Biochemist: The target is a carbohydrate kinase PfkB domain-containing protein: MIANEGEIRDISDIDEPEQAACWLLARGPEWVVVTLGARGALLVRADQAVHLPALPAVAADTSGAGDVF

The starting antibody Fv, numbered sequentially along each chain, is: VH: QVQLQESGPGLVKPSETLSLTCTVSGGIISSDNYSWIRQPPGKGLEWIGYILFLRLTKYNPSLKSRVTISVDTAKNQFSLNLNSVTAADTAVYYCAREAPIRLDGGITLHGMDVWGQGTPVTVSS VL: DIVMTQSPLSLPVTPGEPASMSCRSSQSLLFSNGKSYLDWYLQKPGQSPQLLIYLASNRFSGVSDRFSGSGSGTNFTLKISRVEAEDVGVYYCMQSLRDPYTFGPGTKVDIK

Every structure and binding effect discussed here is computed rather than measured.

What happens in the first candidate, VH I101M/R102Q?

Structural biologist: VH Ile101 has no lasting target contact, and VH Arg102 only grazes target Glu30. Predicted affinity is about the same, so the starting Fv remains the working design. The methionine rests on target Arg27 and Gly28 and the glutamine brushes Gly28 and Glu30, but VL Phe31 loses target Arg27, perhaps cancelling any gain.

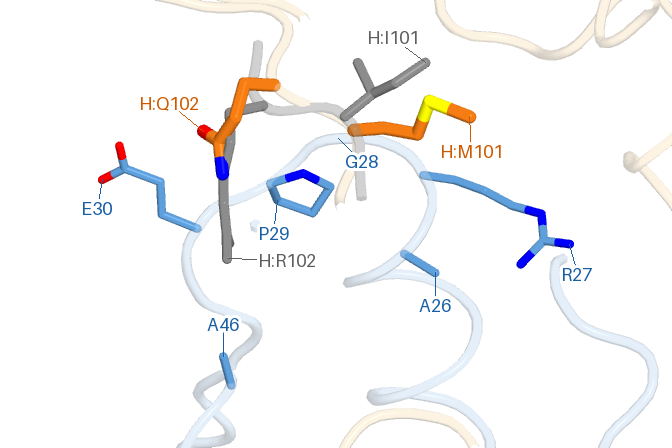
VH I101M/R102Q near target Arg27, Gly28 and Glu30, with old side chains gray, new ones orange and target residues blue. The close-ups each come from a single predicted structure, whose polar contacts are dashed; only those that persist from model to model count as bonds in the text.

Biochemist: What about VH A99E/T108Y?

Structural biologist: Neither original CDR-H3 residue steadily touches the target. The modelled interface improves, and this becomes the working design. VH Tyr108 lies against target Arg27 and Gly28, while VH Glu99 makes no steady contact. VH Ile107 gains target Ala26, though VL Leu97 loses its contacts. A broad ring covering the target loop plausibly helps, but the mutations came together.

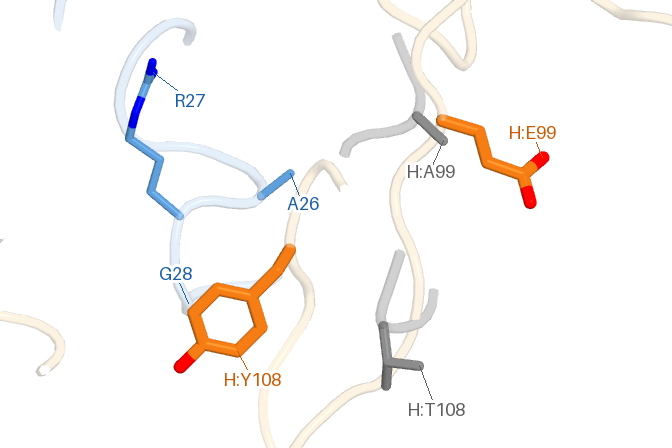
VH A99E/T108Y near target Ala26, Arg27 and Gly28, with the old binder superimposed on the new pose.

Biochemist: And VH P100R/I107Y, in the same loop?

Structural biologist: Both old residues touch target Ala26; the isoleucine also meets Glu30 and pairs backbones with Gly28. Predicted affinity is higher, and both mutations are kept. VH Arg100 hydrogen-bonds to the backbone of target Leu25, Pro29 and Glu30, and VH Tyr107 retains target Gly28 and Glu30. Arginine's long reach and hydrogen-bond donors probably suit these carbonyls, although VH Arg102 loses a salt bridge to target Glu30.

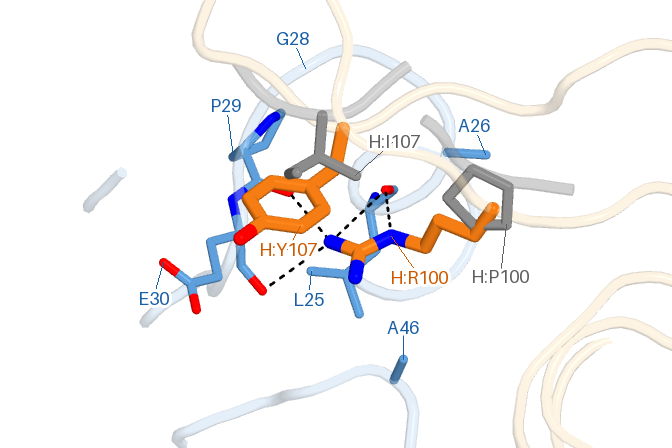
VH P100R/I107Y beside target Leu25, Ala26, Gly28, Pro29 and Glu30.

Biochemist: How does VH R55I/Y107W fare?

Structural biologist: VH Arg55, in CDR-H2, forms a salt bridge with target Glu18 and hydrogen bonds to the backbone of Arg45, Ala46 and Gln48. VH Tyr107 holds target Gly28 and Glu30. The modelled interaction gets weaker, so the candidate is dropped. Tryptophan preserves the tyrosine's contacts, whereas isoleucine merely leans on target Glu18, Gln19 and Cys22. The missing polar network is the likelier cause.

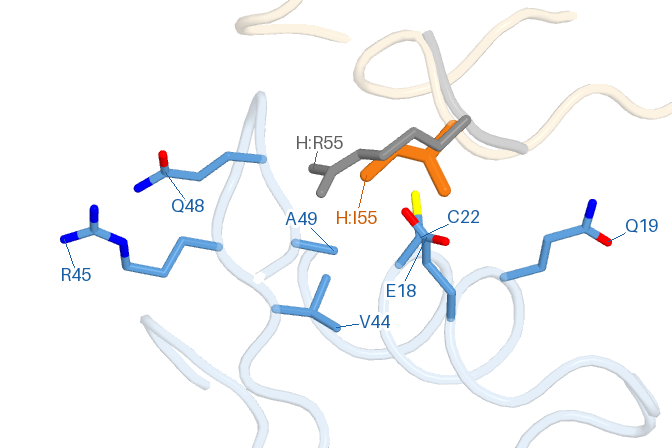
VH R55I near target Glu18, Gln19, Cys22, Arg45 and Gln48.

Biochemist: What comes of VH K58G with VL R98T?

Structural biologist: The lysine lies against target Ile14, and the arginine against target Trp23. This pair is computed to be unfavorable and is set aside. Neither replacement keeps a steady contact, which suggests that the long side chains provide useful cover for these hydrophobic residues.

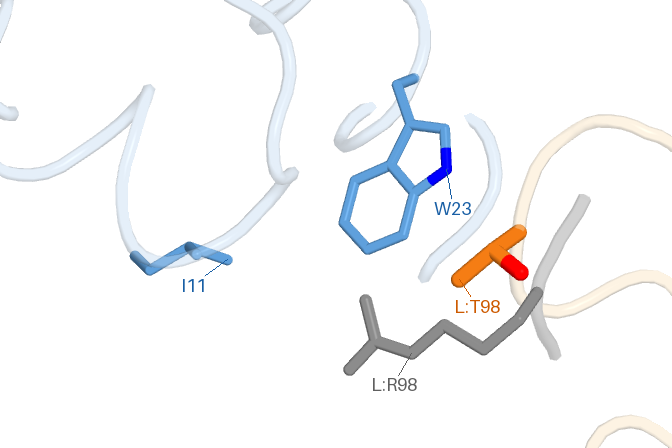
VL R98T near target Ile11 and Trp23.

Biochemist: And VH H110R with VL Y37R?

Structural biologist: VH His110 has no stable target partner, while VL Tyr37, in CDR-L1, rests on target Arg27. The modelled interaction gets stronger, and both mutations join the working design. VL Arg37 still touches target Arg27 and adds a hydrogen bond to the Ala26 backbone, which may outweigh the nearby like charge. VH Arg110 makes no steady contact, though it could contribute indirectly.

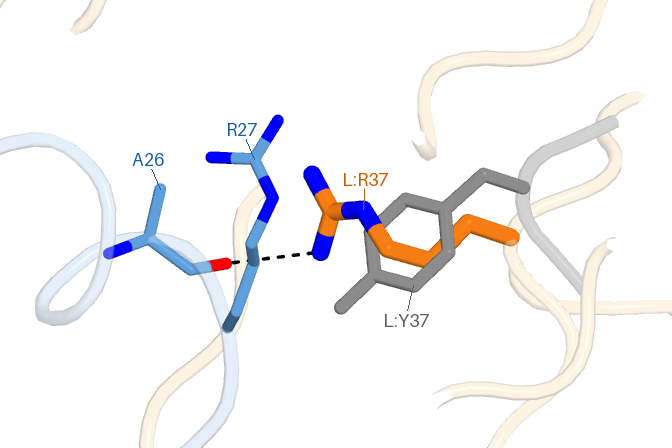
VL Y37R beside target Ala26 and Arg27.

Biochemist: What does VL S96Y/L97R do?

Structural biologist: Both original CDR-L3 residues hydrogen-bond through their backbones to target Arg27. Predicted affinity is much lower, and the working design stands. The candidate has no reliable bound arrangement, so new contacts cannot be read. Extra bulk and positive charge beside target Arg27 are possible causes.

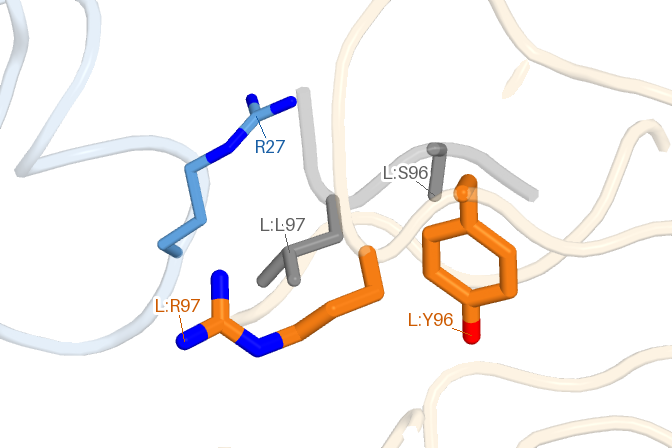
VL S96Y/L97R beside target Arg27.

Biochemist: Suppose VH R100P and VL R37Y restore the starting residues there?

Structural biologist: The arginines bond to the target backbone, VH Arg100 at Leu25, Pro29 and Glu30, and VL Arg37 at Ala26. The modelled interface deteriorates sharply, so both arginines stay. Proline simply touches target Ala26, and tyrosine target Arg27. Although VH Arg102 regains its salt bridge, the lost hydrogen bonds appear to matter more; each arginine's share remains unresolved.

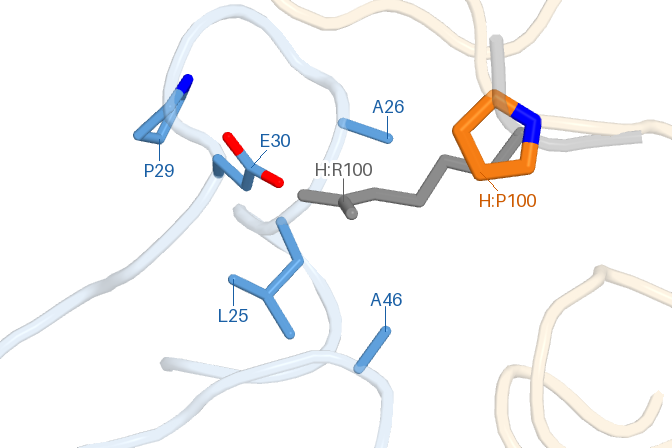
VH R100P near target Leu25, Ala26, Pro29, Glu30 and Ala46.

Biochemist: How about VH Y108L with VL D99F?

Structural biologist: VH Tyr108 covers target Arg27 and Gly28, while VL Asp99 skims target Trp23 and Arg27. The combination is computed to be strongly unfavorable and is discarded. No dependable pose emerges. Losing either the ring or a negative charge near target Arg27 could be responsible.

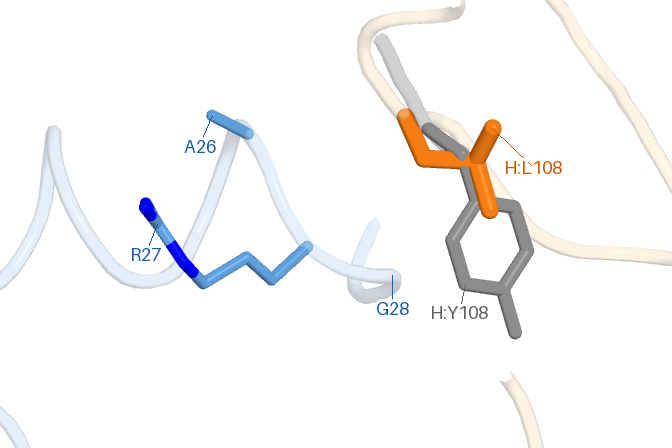
VH Y108L near target Ala26, Arg27 and Gly28.

Biochemist: And VH R100D with VL L97Y?

Structural biologist: Besides bonding to the target backbone, VH Arg100 lies against target Leu25 and Ala46. The VL Leu97 backbone bonds to target Arg27. The modelled interaction gets far weaker, and neither mutation is kept. The placement is too uncertain to interpret, but aspartate cannot donate arginine's hydrogen bonds and might repel target Glu30.

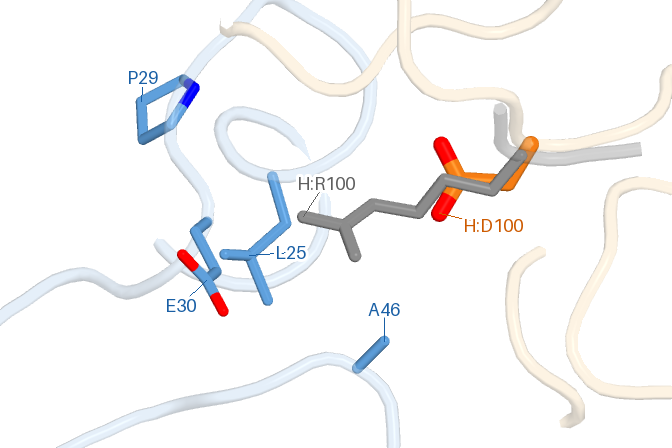
VH R100D near target Leu25, Pro29, Glu30 and Ala46.

Biochemist: What is the result for VH L56V/L109W?

Structural biologist: VH Leu56 nestles against target Ile14, Gln19 and Trp23; VH Leu109 touches target Ala26 and pairs backbones with it. Predicted affinity is far lower, leaving the working design unchanged. Without a trustworthy pose, I can only suggest that valine reaches too little of its patch or tryptophan crowds the end of the target helix.

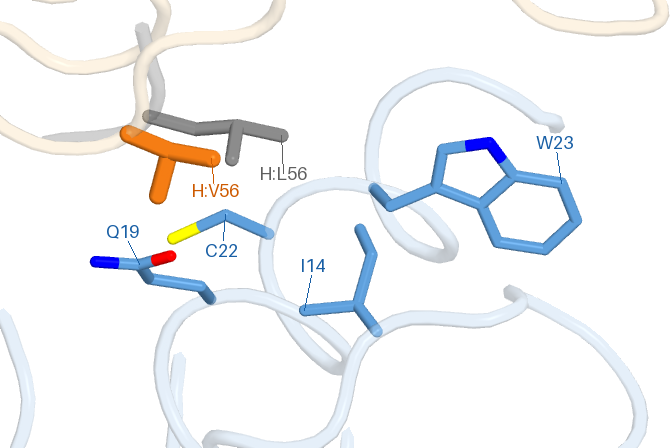
VH L56V near target Ile14, Gln19, Cys22 and Trp23.

Biochemist: And VH L56N/Y107H?

Structural biologist: The leucine covers that same patch, and the tyrosine meets target Gly28 and Glu30. Here the modelled interface deteriorates, so the pair is dropped. Histidine keeps the tyrosine's contacts, but asparagine touches target Gln19 and Cys22, leaving Ile14 and Trp23. New hydrogen bonds elsewhere apparently fail to offset the lost hydrophobic cover and the reduced contacts of VH Arg55 and Arg100.

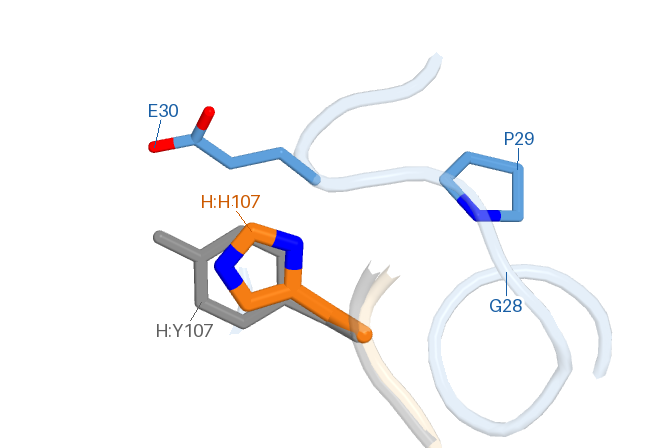
VH Y107H beside target Gly28, Pro29 and Glu30.

Biochemist: What follows from VL F31D/L97I?

Structural biologist: VL Phe31 sits against target Ile11, Trp23, Leu24 and Arg27, and VL Leu97 bonds to that arginine. Predicted affinity is lower, and the candidate is not retained. Aspartate finds no lasting contact, and isoleucine only brushes target Arg27. VH Leu109 and VL Ser96 also lose their backbone hydrogen bonds. A small charged group probably suits this largely hydrophobic patch poorly.

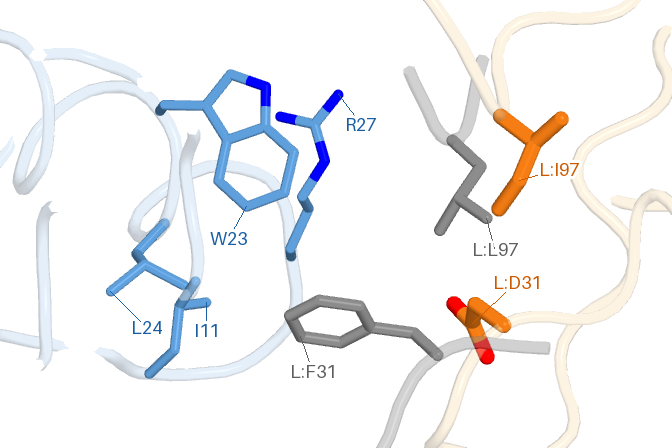
VL F31D/L97I near target Ile11, Trp23, Leu24 and Arg27.

Biochemist: What about VH Y50I with VL D99W?

Structural biologist: Both old residues lightly touch target Trp23, and the aspartate also grazes Arg27. The modelled interaction gets much weaker, so both old residues remain. No credible pose results, and such faint contacts do not explain the loss. Both candidates with an aromatic replacing VL Asp99 fare badly, but each carries another mutation.

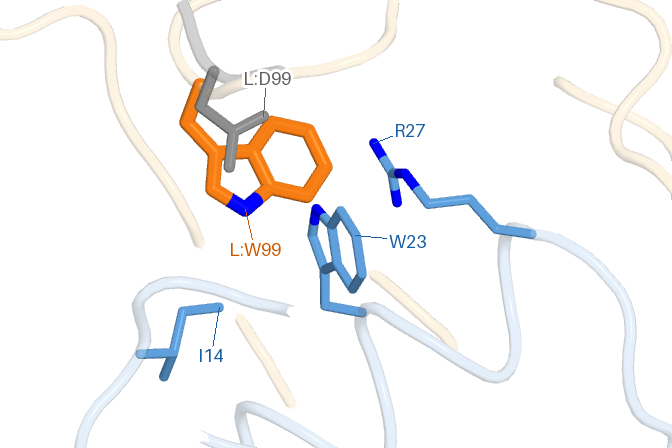
VL D99W near target Ile14, Trp23 and Arg27.

Biochemist: How does VH F53L/Y107D turn out?

Structural biologist: VH Phe53 contacts target Cys22, Leu25 and Ala46, and VH Tyr107 contacts target Gly28 and Glu30. The change is computed to be highly unfavorable and is left behind. Leucine no longer reaches target Leu25, while aspartate keeps the backbone bond but puts negative charge beside Glu30. VH Arg100 also loses its bond to target Glu30. Poorer packing and repulsion may both contribute.

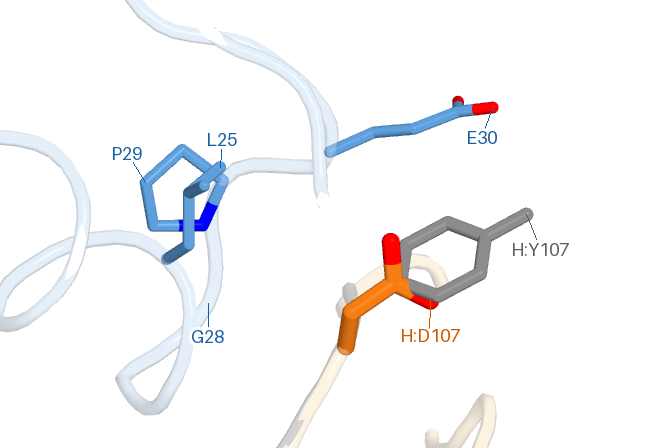
VH Y107D near target Leu25, Gly28, Pro29 and Glu30.

Biochemist: Which design is best overall?

Structural biologist: The one carrying VH A99E/P100R/I107Y/T108Y/H110R and VL Y37R: VH: QVQLQESGPGLVKPSETLSLTCTVSGGIISSDNYSWIRQPPGKGLEWIGYILFLRLTKYNPSLKSRVTISVDTAKNQFSLNLNSVTAADTAVYYCAREERIRLDGGYYLRGMDVWGQGTPVTVSS VL: DIVMTQSPLSLPVTPGEPASMSCRSSQSLLFSNGKSRLDWYLQKPGQSPQLLIYLASNRFSGVSDRFSGSGSGTNFTLKISRVEAEDVGVYYCMQSLRDPYTFGPGTKVDIK

Its predicted affinity is much higher than that of the starting Fv, with moderate confidence in the modelled interface.

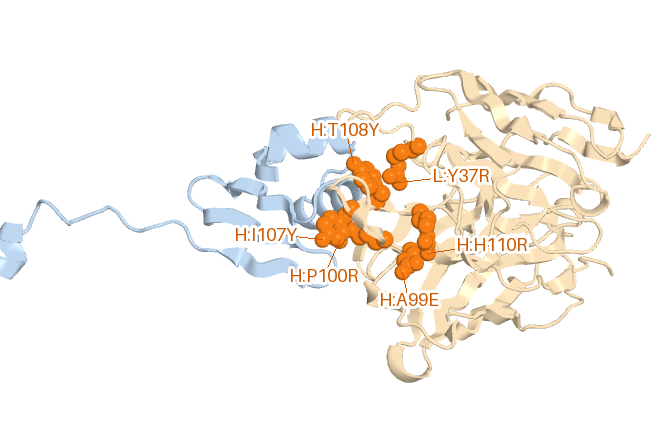
The final complex, with the target pale blue, the binder pale orange and side chains that differ from the start as orange spheres.

Biochemist: So what does this target want from a binder?

Structural biologist: The predictions favor hydrogen bonds to the target's helix end and following loop, Leu25 to Glu30. Arginines at VH 100 and VL 37 supply long donors, VL Asn33 adds a bond, and the backbones of VH Tyr107, VH Leu109, VL Ser96 and VL Leu97 add others. VH Tyr108 covers that loop with a ring.

They also favor aromatics at VH 53 and VL 31 and leucine at VH 56 for the hydrophobic surface around target Cys22 and Trp23, flanked by the long side chains of VH Lys58 and VL Arg98. Arginine at VH 55 suits target Glu18 and the nearby backbone.

They disfavor shortening these side chains, placing acids near target Glu30 or on the hydrophobic patch, and adding bulk at VH 109 or VL 96, 97 and 99. Because the mutations came in pairs, each single-position preference remains an inference.